# A minibinder against a Hyphomicrobiales DUF7736 domain-containing protein

The starting design is a 70-residue minibinder that pairs its third strand with the C-terminal stretch of its target, a DUF7736 domain-containing protein from Hyphomicrobiales. Its sheet rests against target helices, and a long loop reaches across the neighbouring surface.

Target sequence: MSSPTTKIFPVDAVMSTVTGILVSEAGIGCIYEVLNWMTGESVYTHQIPRISREAAPVLIALYPDMQSAIDEASQVNGDNWREWLATWRARYGDEIAVPVMNIAQHERIDPMSELVEMVSPERIVTIGVDKP

Starting binder: SAYAEAAARIARERVGDNVFLDYIPDEENGRLVVIVYMPAPGYSPDRPMRFDPERIRVFDLDFSGSRAAQ

Modelled complex:
Amino acid sequence: MSSPTTKIFPVDAVMSTVTGILVSEAGIGCIYEVLNWMTGESVYTHQIPRISREAAPVLIALYPDMQSAIDEASQVNGDNWREWLATWRARYGDEIAVPVMNIAQHERIDPMSELVEMVSPERIVTIGVDKP
Amino acid sequence: SAYAEAAARIARERVGDNVFLDYIPDEENGRLVVIVYMPAPGYSPDRPMRFDPERIRVFDLDFSGSRAAQ
Repeated sequence: MSSPTTKIFPVDAVMSTVTGILVSEAGIGCIYEVLNWMTGESVYTHQIPRISREAAPVLIALYPDMQSAIDEASQVNGDNWREWLATWRARYGDEIAVPVMNIAQHERIDPMSELVEMVSPERIVTIGVDKP
Repeated sequence: SAYAEAAARIARERVGDNVFLDYIPDEENGRLVVIVYMPAPGYSPDRPMRFDPERIRVFDLDFSGSRAAQ
């Protein structure tokens, strides 16, 4: 038996995860940190769009107003992103608790298998490399 | 490592320096898969970035030395 667990993350990392738009000065690593926590695995770059889509309803169940953040996402740009983020920071504070996902919420897919299914063969280049 | 350095060099030569790199090693077969994400031109850490799966490129590097003859 285990208790539900949460972990605290910066609100910019969480808003980046739920919207799929990186809006954090910490860089892309902040999304990996949230998703690795929520899934219990090491997420690869090509898996981020799928796993962010899995994570969004889980986060919205705890924080219903985040649906508005998703709806607003198309309007976020280089001129307004800090102001937009400040409205969410005012609502939630600087940090927010993030839950883990269970097996019904998150599908574990082998990163190599997913890669070959999602990338057209002509975008995969095999290169023979002499040992350094 | 020397393999990661070679992978990064190849990726930069093919798609440029402003990239995110990720690696899936297959040491048993002497291979390294390099996943390259190419942010839109003009990206910097103080600007928002949208993920676009079409900006993914993959280099499957074969270090096995399986070339037998010329």

Binder residues Val58, Asp60 and Asp62 form backbone hydrogen bonds along target Arg123 to Val129. In the binder's loop, Phe51 settles among target Ile28, Ile31 and Ile48. All structures here, and all gains, losses and ties, are computed rather than measured. Each variant is built on, and compared with, the best design so far, called the incumbent.

## The rim and the paired strand

The first swap, A40E, alters a loop alanine with no lasting target contact. It is a predicted gain for binding and is carried forward. Glu40 also stays clear of the target, while binder Ile35 gains target Tyr44, binder Phe63 gains Lys131, and binder Tyr37 eases off Thr45. These indirect shifts do not clearly explain the gain.

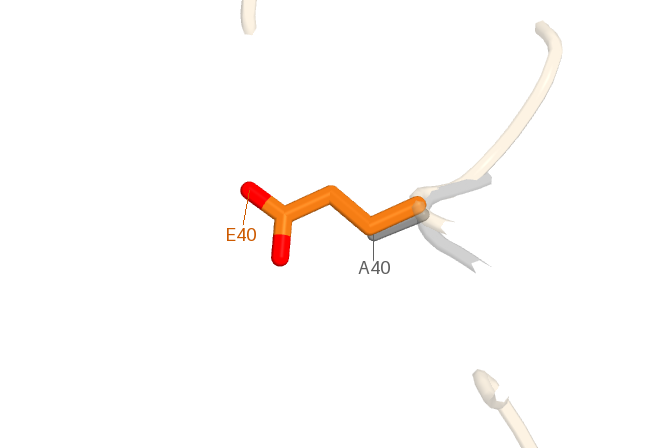
A40E, with the old side chain gray and the new one orange; target residues, blue in close-ups, are too distant to appear here. Only one of the repeated predictions is pictured each time, with dashes for its possible hydrogen bonds; the text goes by what most predictions agree on, which may be fewer bonds.

S66A replaces a second-helix serine that grazes target Lys131. Per the model, it probably leaves recognition of the target intact, and the incumbent stays. Ala66 meets target Asp130 and binder Ala6 meets Pro132, perhaps offset by binder Phe63 releasing Lys131.

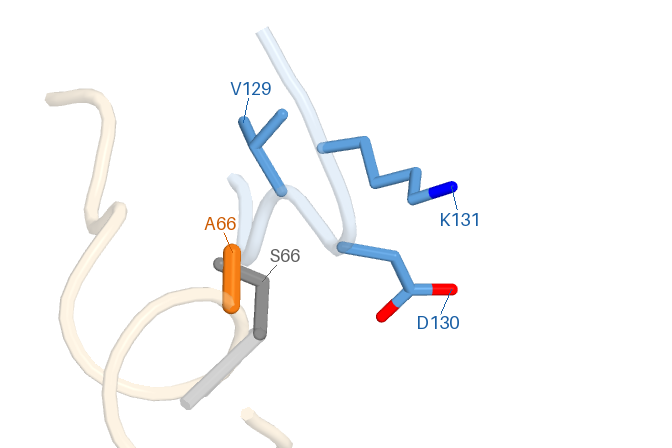
S66A beside target Val129, Asp130 and Lys131.

F20W, D46E and D62N change residues that respectively touch target Ile28, hydrogen-bond to Trp81, and pair with Ile127 and Val129. The computed verdict on binding: much worsened. Those contacts all persist, although binder Ile35 and Met49 lose their packing against target Tyr44 and Leu22. No single swap can be blamed.

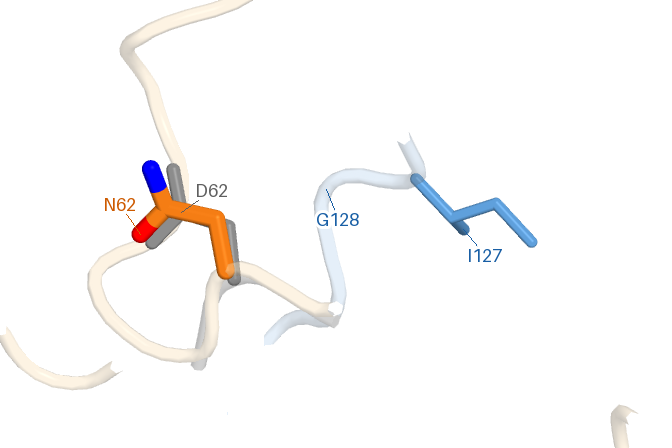
D62N beside target Ile127 and Gly128.

## The long loop and the adjoining sheet

D46E, M49D and E54S alter a backbone partner of target Trp81, a methionine lying against Leu22, and a glutamate salt-bridged to Arg123. The combination appears strongly detrimental to predicted binding. Glu46 disengages, and Asp49 and Ser54 keep only backbone hydrogen bonds. Losing both nonpolar contact and a charge pair plausibly contributes.

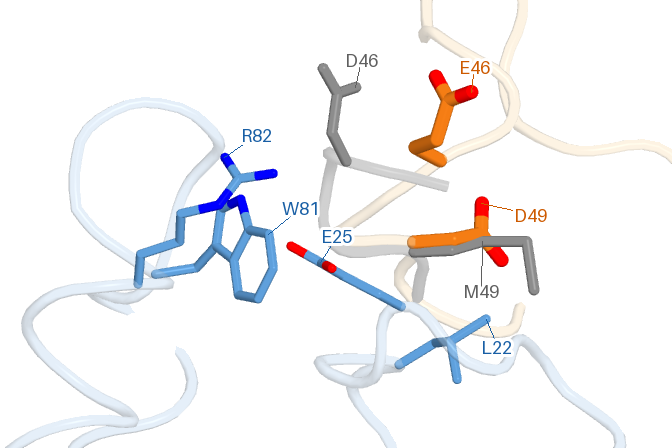
M49D and D46E near target Leu22, Glu25, Trp81 and Arg82.

M49E and L61H replace that same methionine and a leucine touching target Ile127 and Val129. From what the model says, they likely diminish binding greatly. Glu49 keeps only its backbone bond to target Leu22, His61 retains only Ile127, and binder Asp62 loses its strand pairing. Polar side chains may suit these greasy surfaces poorly.

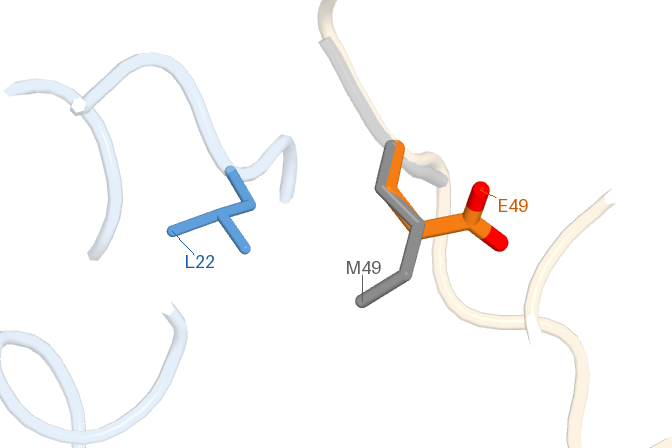
M49E beside target Leu22.

Y37N, G65A and S66A change a tyrosine skimming target Thr45, a glycine without a steady partner, and the serine near target Lys131. Together they are a predicted gain for binding, and all three enter the incumbent. Asn37 hydrogen-bonds to target Thr45, Ala66 lies along Asp130 to Pro132, and binder Asp22 gains a bond to Tyr32. S66A alone makes little difference, so the new polar contacts or a helix steadied by Ala65 may matter.

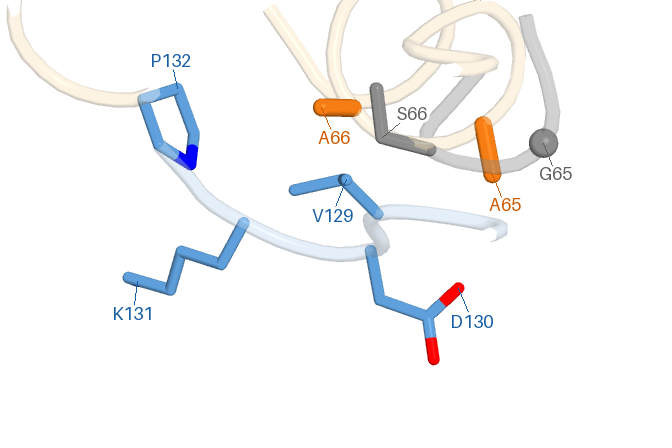
S66A and G65A along target Val129 to Pro132.

M49F, F51L and R57P alter the methionine on target Leu22, the ring among Ile28, Ile31 and Ile48, and an arginine alongside Arg123. Per the model, they probably impair recognition severely. No reliable bound arrangement emerges. Proline may distort the pairing strand, or leucine may underfill the ring's site.

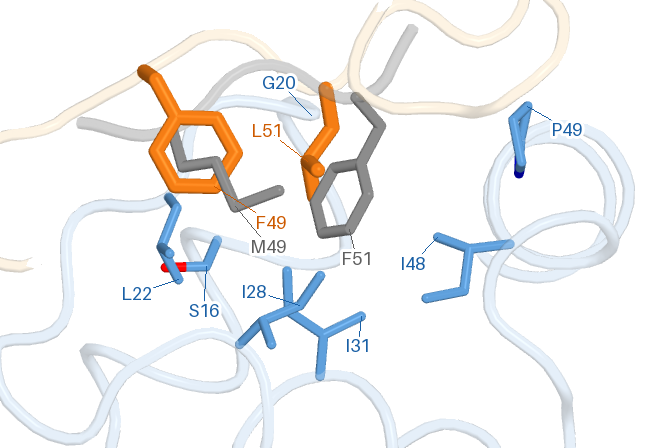
F51L and M49F with target Leu22, Ile28, Ile31 and Ile48.

F20Q, V58W and F59W replace side chains touching, respectively, target Ile28, the Leu115/Val119/Ile124 cluster, and Val125. The modelled binding verdict: sharply worsened. The binder cannot be placed with confidence. Tryptophan may be too bulky for the valine's niche, though that swap is not isolated.

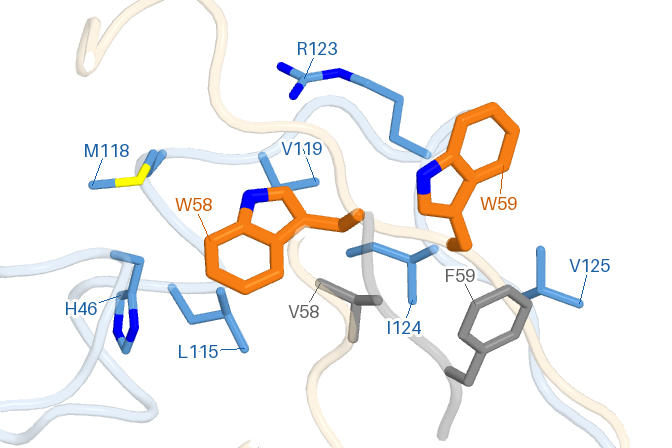
V58W and F59W, laid onto the earlier design's pose, near target Leu115, Val119, Ile124 and Val125.

E54V and F59S change the glutamate paired with target Arg123 and the ring on Val125. They appear highly detrimental to predicted binding. The docking is again uncertain, so lost charge pairing and lost nonpolar cover are only candidate causes.

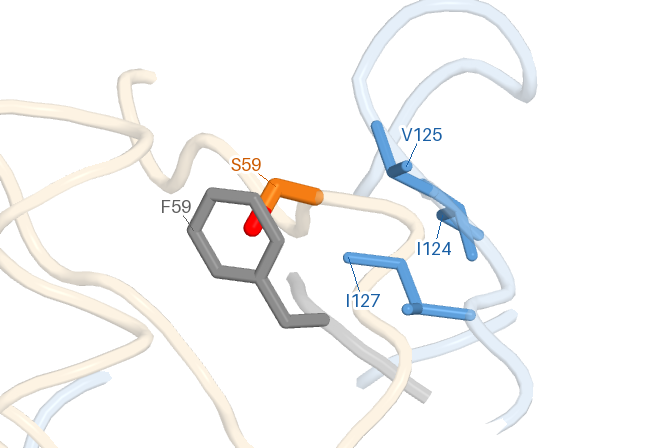
F59S, superposed on the earlier design's pose, beside target Ile124, Val125 and Ile127.

R47G and M49F replace an arginine brushing target Leu22 and Trp81 and the methionine on Leu22. The model says they likely enhance binding, and both join the incumbent. Phe49 keeps the backbone bond to target Leu22 without the side-chain packing, while binder Phe20 now reaches Leu22 and binder Pro48 reaches Val76. Binder Glu54 loses its salt bridge. Glycine may let the loop settle differently, but the credit belongs to the pair.

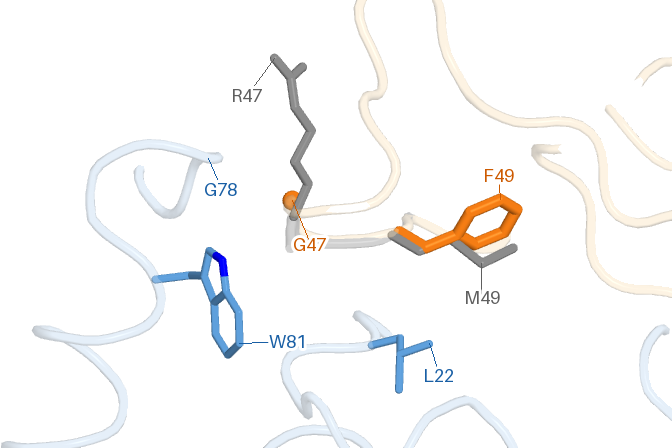
M49F and R47G near target Leu22, Gly78 and Trp81.

R14K and F51S alter a helix arginine on target Ile127 and the ring surrounded by Leu22, Ile28, Ile31, Ile48 and Pro49. They are a large predicted loss for binding. Lys14 only grazes its partner, and Ser51 retains just target Pro49. Emptying the hydrophobic pocket seems the likelier cause.

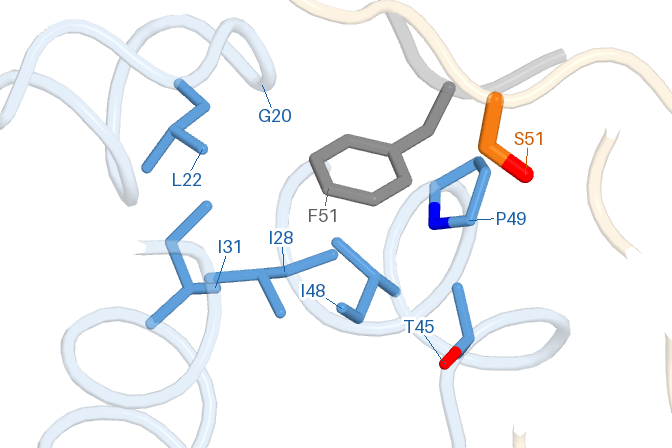
F51S amid target Leu22, Ile28, Ile31, Ile48 and Pro49.

R50E reverses the charge of an arginine that rests on target Ile21 and hydrogen-bonds to the backbone of Ala73 and Val76. Per the model, it probably impairs recognition greatly. Glu50 still touches target Ile21 but makes neither bond, presumably because a carboxylate cannot donate hydrogen bonds to backbone carbonyls.

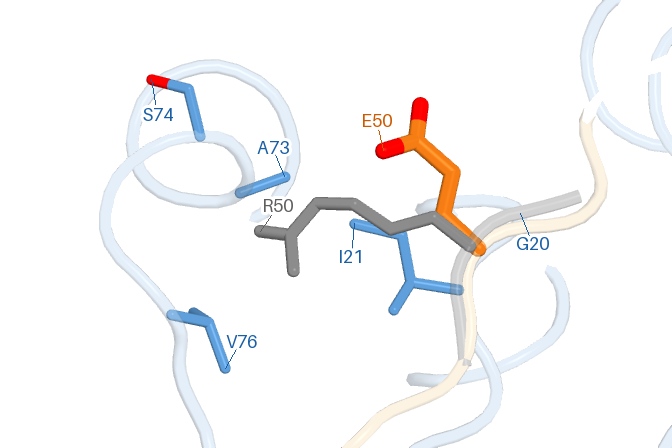
R50E near target Ile21, Ala73 and Val76.

## Along the third strand

R57V replaces the arginine lying against target Arg123. The computed binding verdict: steady, so the incumbent is unchanged. Val57 scarcely reaches target Arg123, which regains its salt bridge with binder Glu54. The long side chain seems dispensable when its replacement suits a strand.

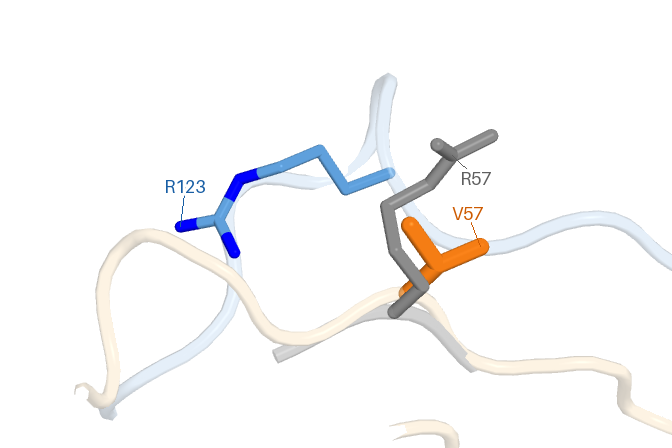
R57V beside target Arg123.

D60F changes an aspartate whose backbone pairs with target Val125 and Ile127. It appears inconsequential for predicted binding and is not retained. Phe60 preserves the pairing and adds contact with target Met112, Ile124 and Thr126. Binder contacts lost elsewhere, with target Thr45 and Leu22, may cancel the benefit.

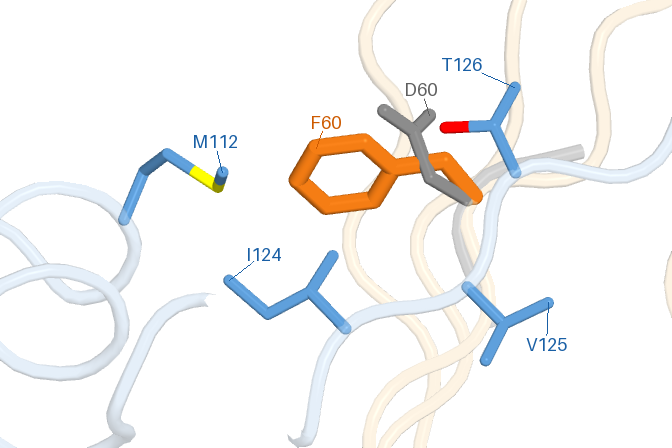
D60F with target Met112, Ile124, Val125 and Thr126.

E54W and I56L alter two residues whose backbones bond to target Arg123; the isoleucine also touches His46 and Val119. From what the model says, they likely diminish binding substantially. Trp54 finds no stable partner, and Leu56 keeps only target His46, suggesting that the entry to the strand loosens.

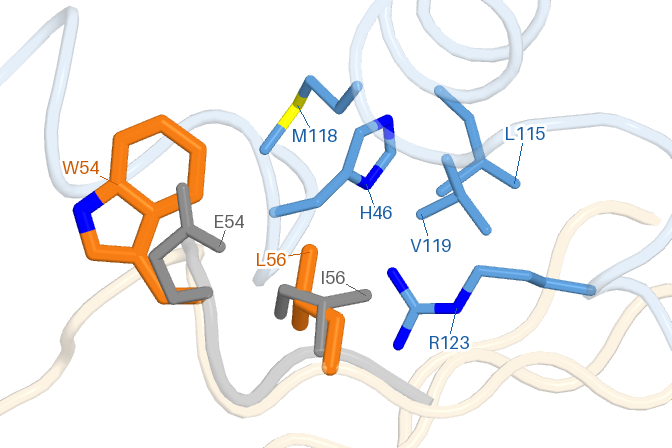
I56L and E54W near target His46, Val119 and Arg123.

## Around target Leu22 and Trp81

R31K, F49I and F59V change an arginine just reaching target Thr126, the backbone partner of Leu22, and the ring on Val125. The set is a large loss for modelled binding. Ile49 adds packing against target Leu22, Val59 trades Val125 for Ile127, and Lys31 has no lasting contact. Uncovering target Val125 may contribute, as may binder Phe20 leaving Leu22.

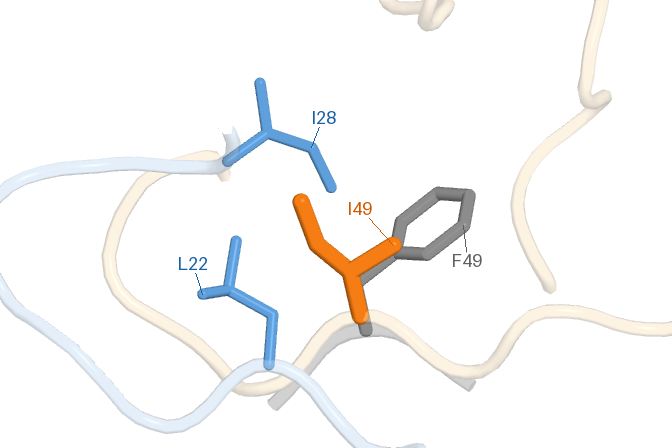
F49I beside target Leu22 and Ile28.

F49K and R50F replace the phenylalanine bonded to target Leu22 and the arginine engaging Ile21, Ala73 and Val76. Per the model, they probably impair recognition severely. Neither new residue holds the target steadily. Phenylalanine cannot supply arginine's hydrogen bonds, which may help unseat this part of the loop.

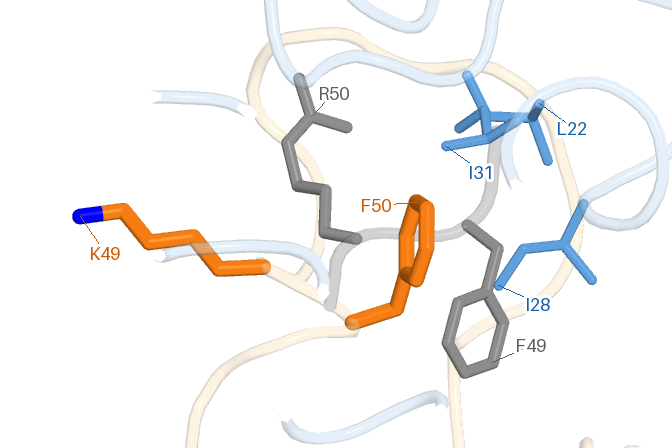
R50F and F49K, with the old binder laid onto the new pose, near target Leu22, Ile28 and Ile31.

P48R replaces a proline nestled against target Val76, Asn77 and Trp81. The predicted binding verdict: greatly worsened. No dependable pose remains to inspect, but a long, charged side chain probably sacrifices both proline's compact fit and its restraint on the loop.

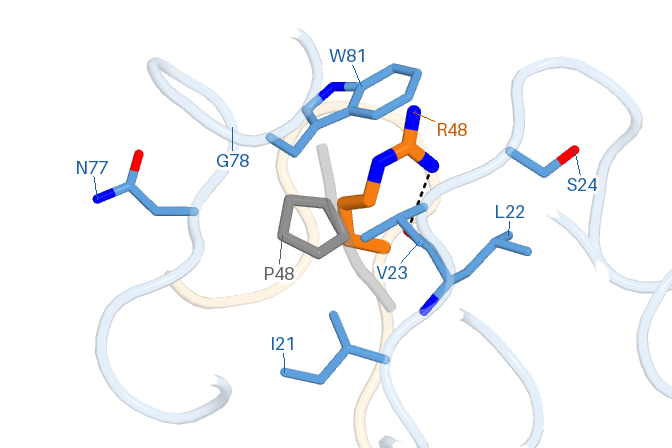
P48R near target Leu22, Asn77, Gly78 and Trp81.

## The interface as a whole

The best design is the incumbent established by R47G and M49F, which also carries Y37N, A40E, G65A and S66A. It is predicted to bind far better than the start, with a confidently modelled interface.

Final binder: SAYAEAAARIARERVGDNVFLDYIPDEENGRLVVIVNMPEPGYSPDGPFRFDPERIRVFDLDFSAARAAQ

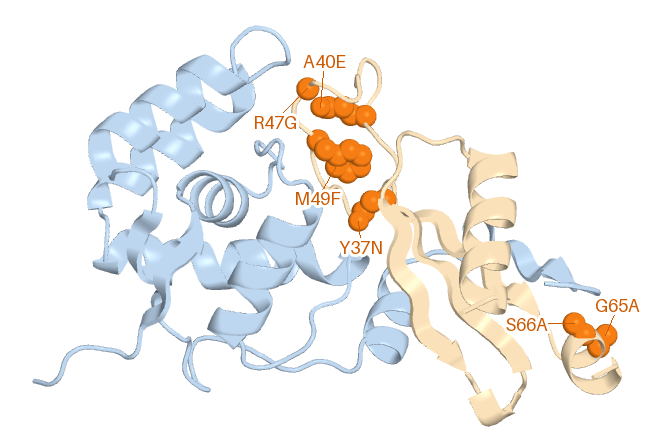
The final complex, with the target pale blue, the binder pale orange, and side chains that differ from the start as orange spheres.

The predictions favor a binder anchored by both its loop and its edge strand. In the loop, they favor compact Pro48 against target Trp81, Arg50 donating hydrogen bonds to the target backbone, and Phe51 filling the isoleucine-lined pocket. Single swaps support the first two, while the evidence for Phe51 comes from combinations. Binder position 49 accommodates methionine or, alongside Gly47, phenylalanine.

Along the strand, they favor unbroken backbone pairing with target Arg123 to Val129, supported by the binder's nonpolar Ile56, Val58, Phe59 and Leu61. Binder positions 57 and 60 tolerate valine and phenylalanine, respectively, without benefit. Binder Asn37, facing target Thr45, is favored as a group with Ala65 and Ala66.

The clearest binder swaps to avoid are R50E and P48R. Combined swaps also argue, less directly, against charge at 49, smaller side chains at 51 or 59, proline at 57, and bulk at 58.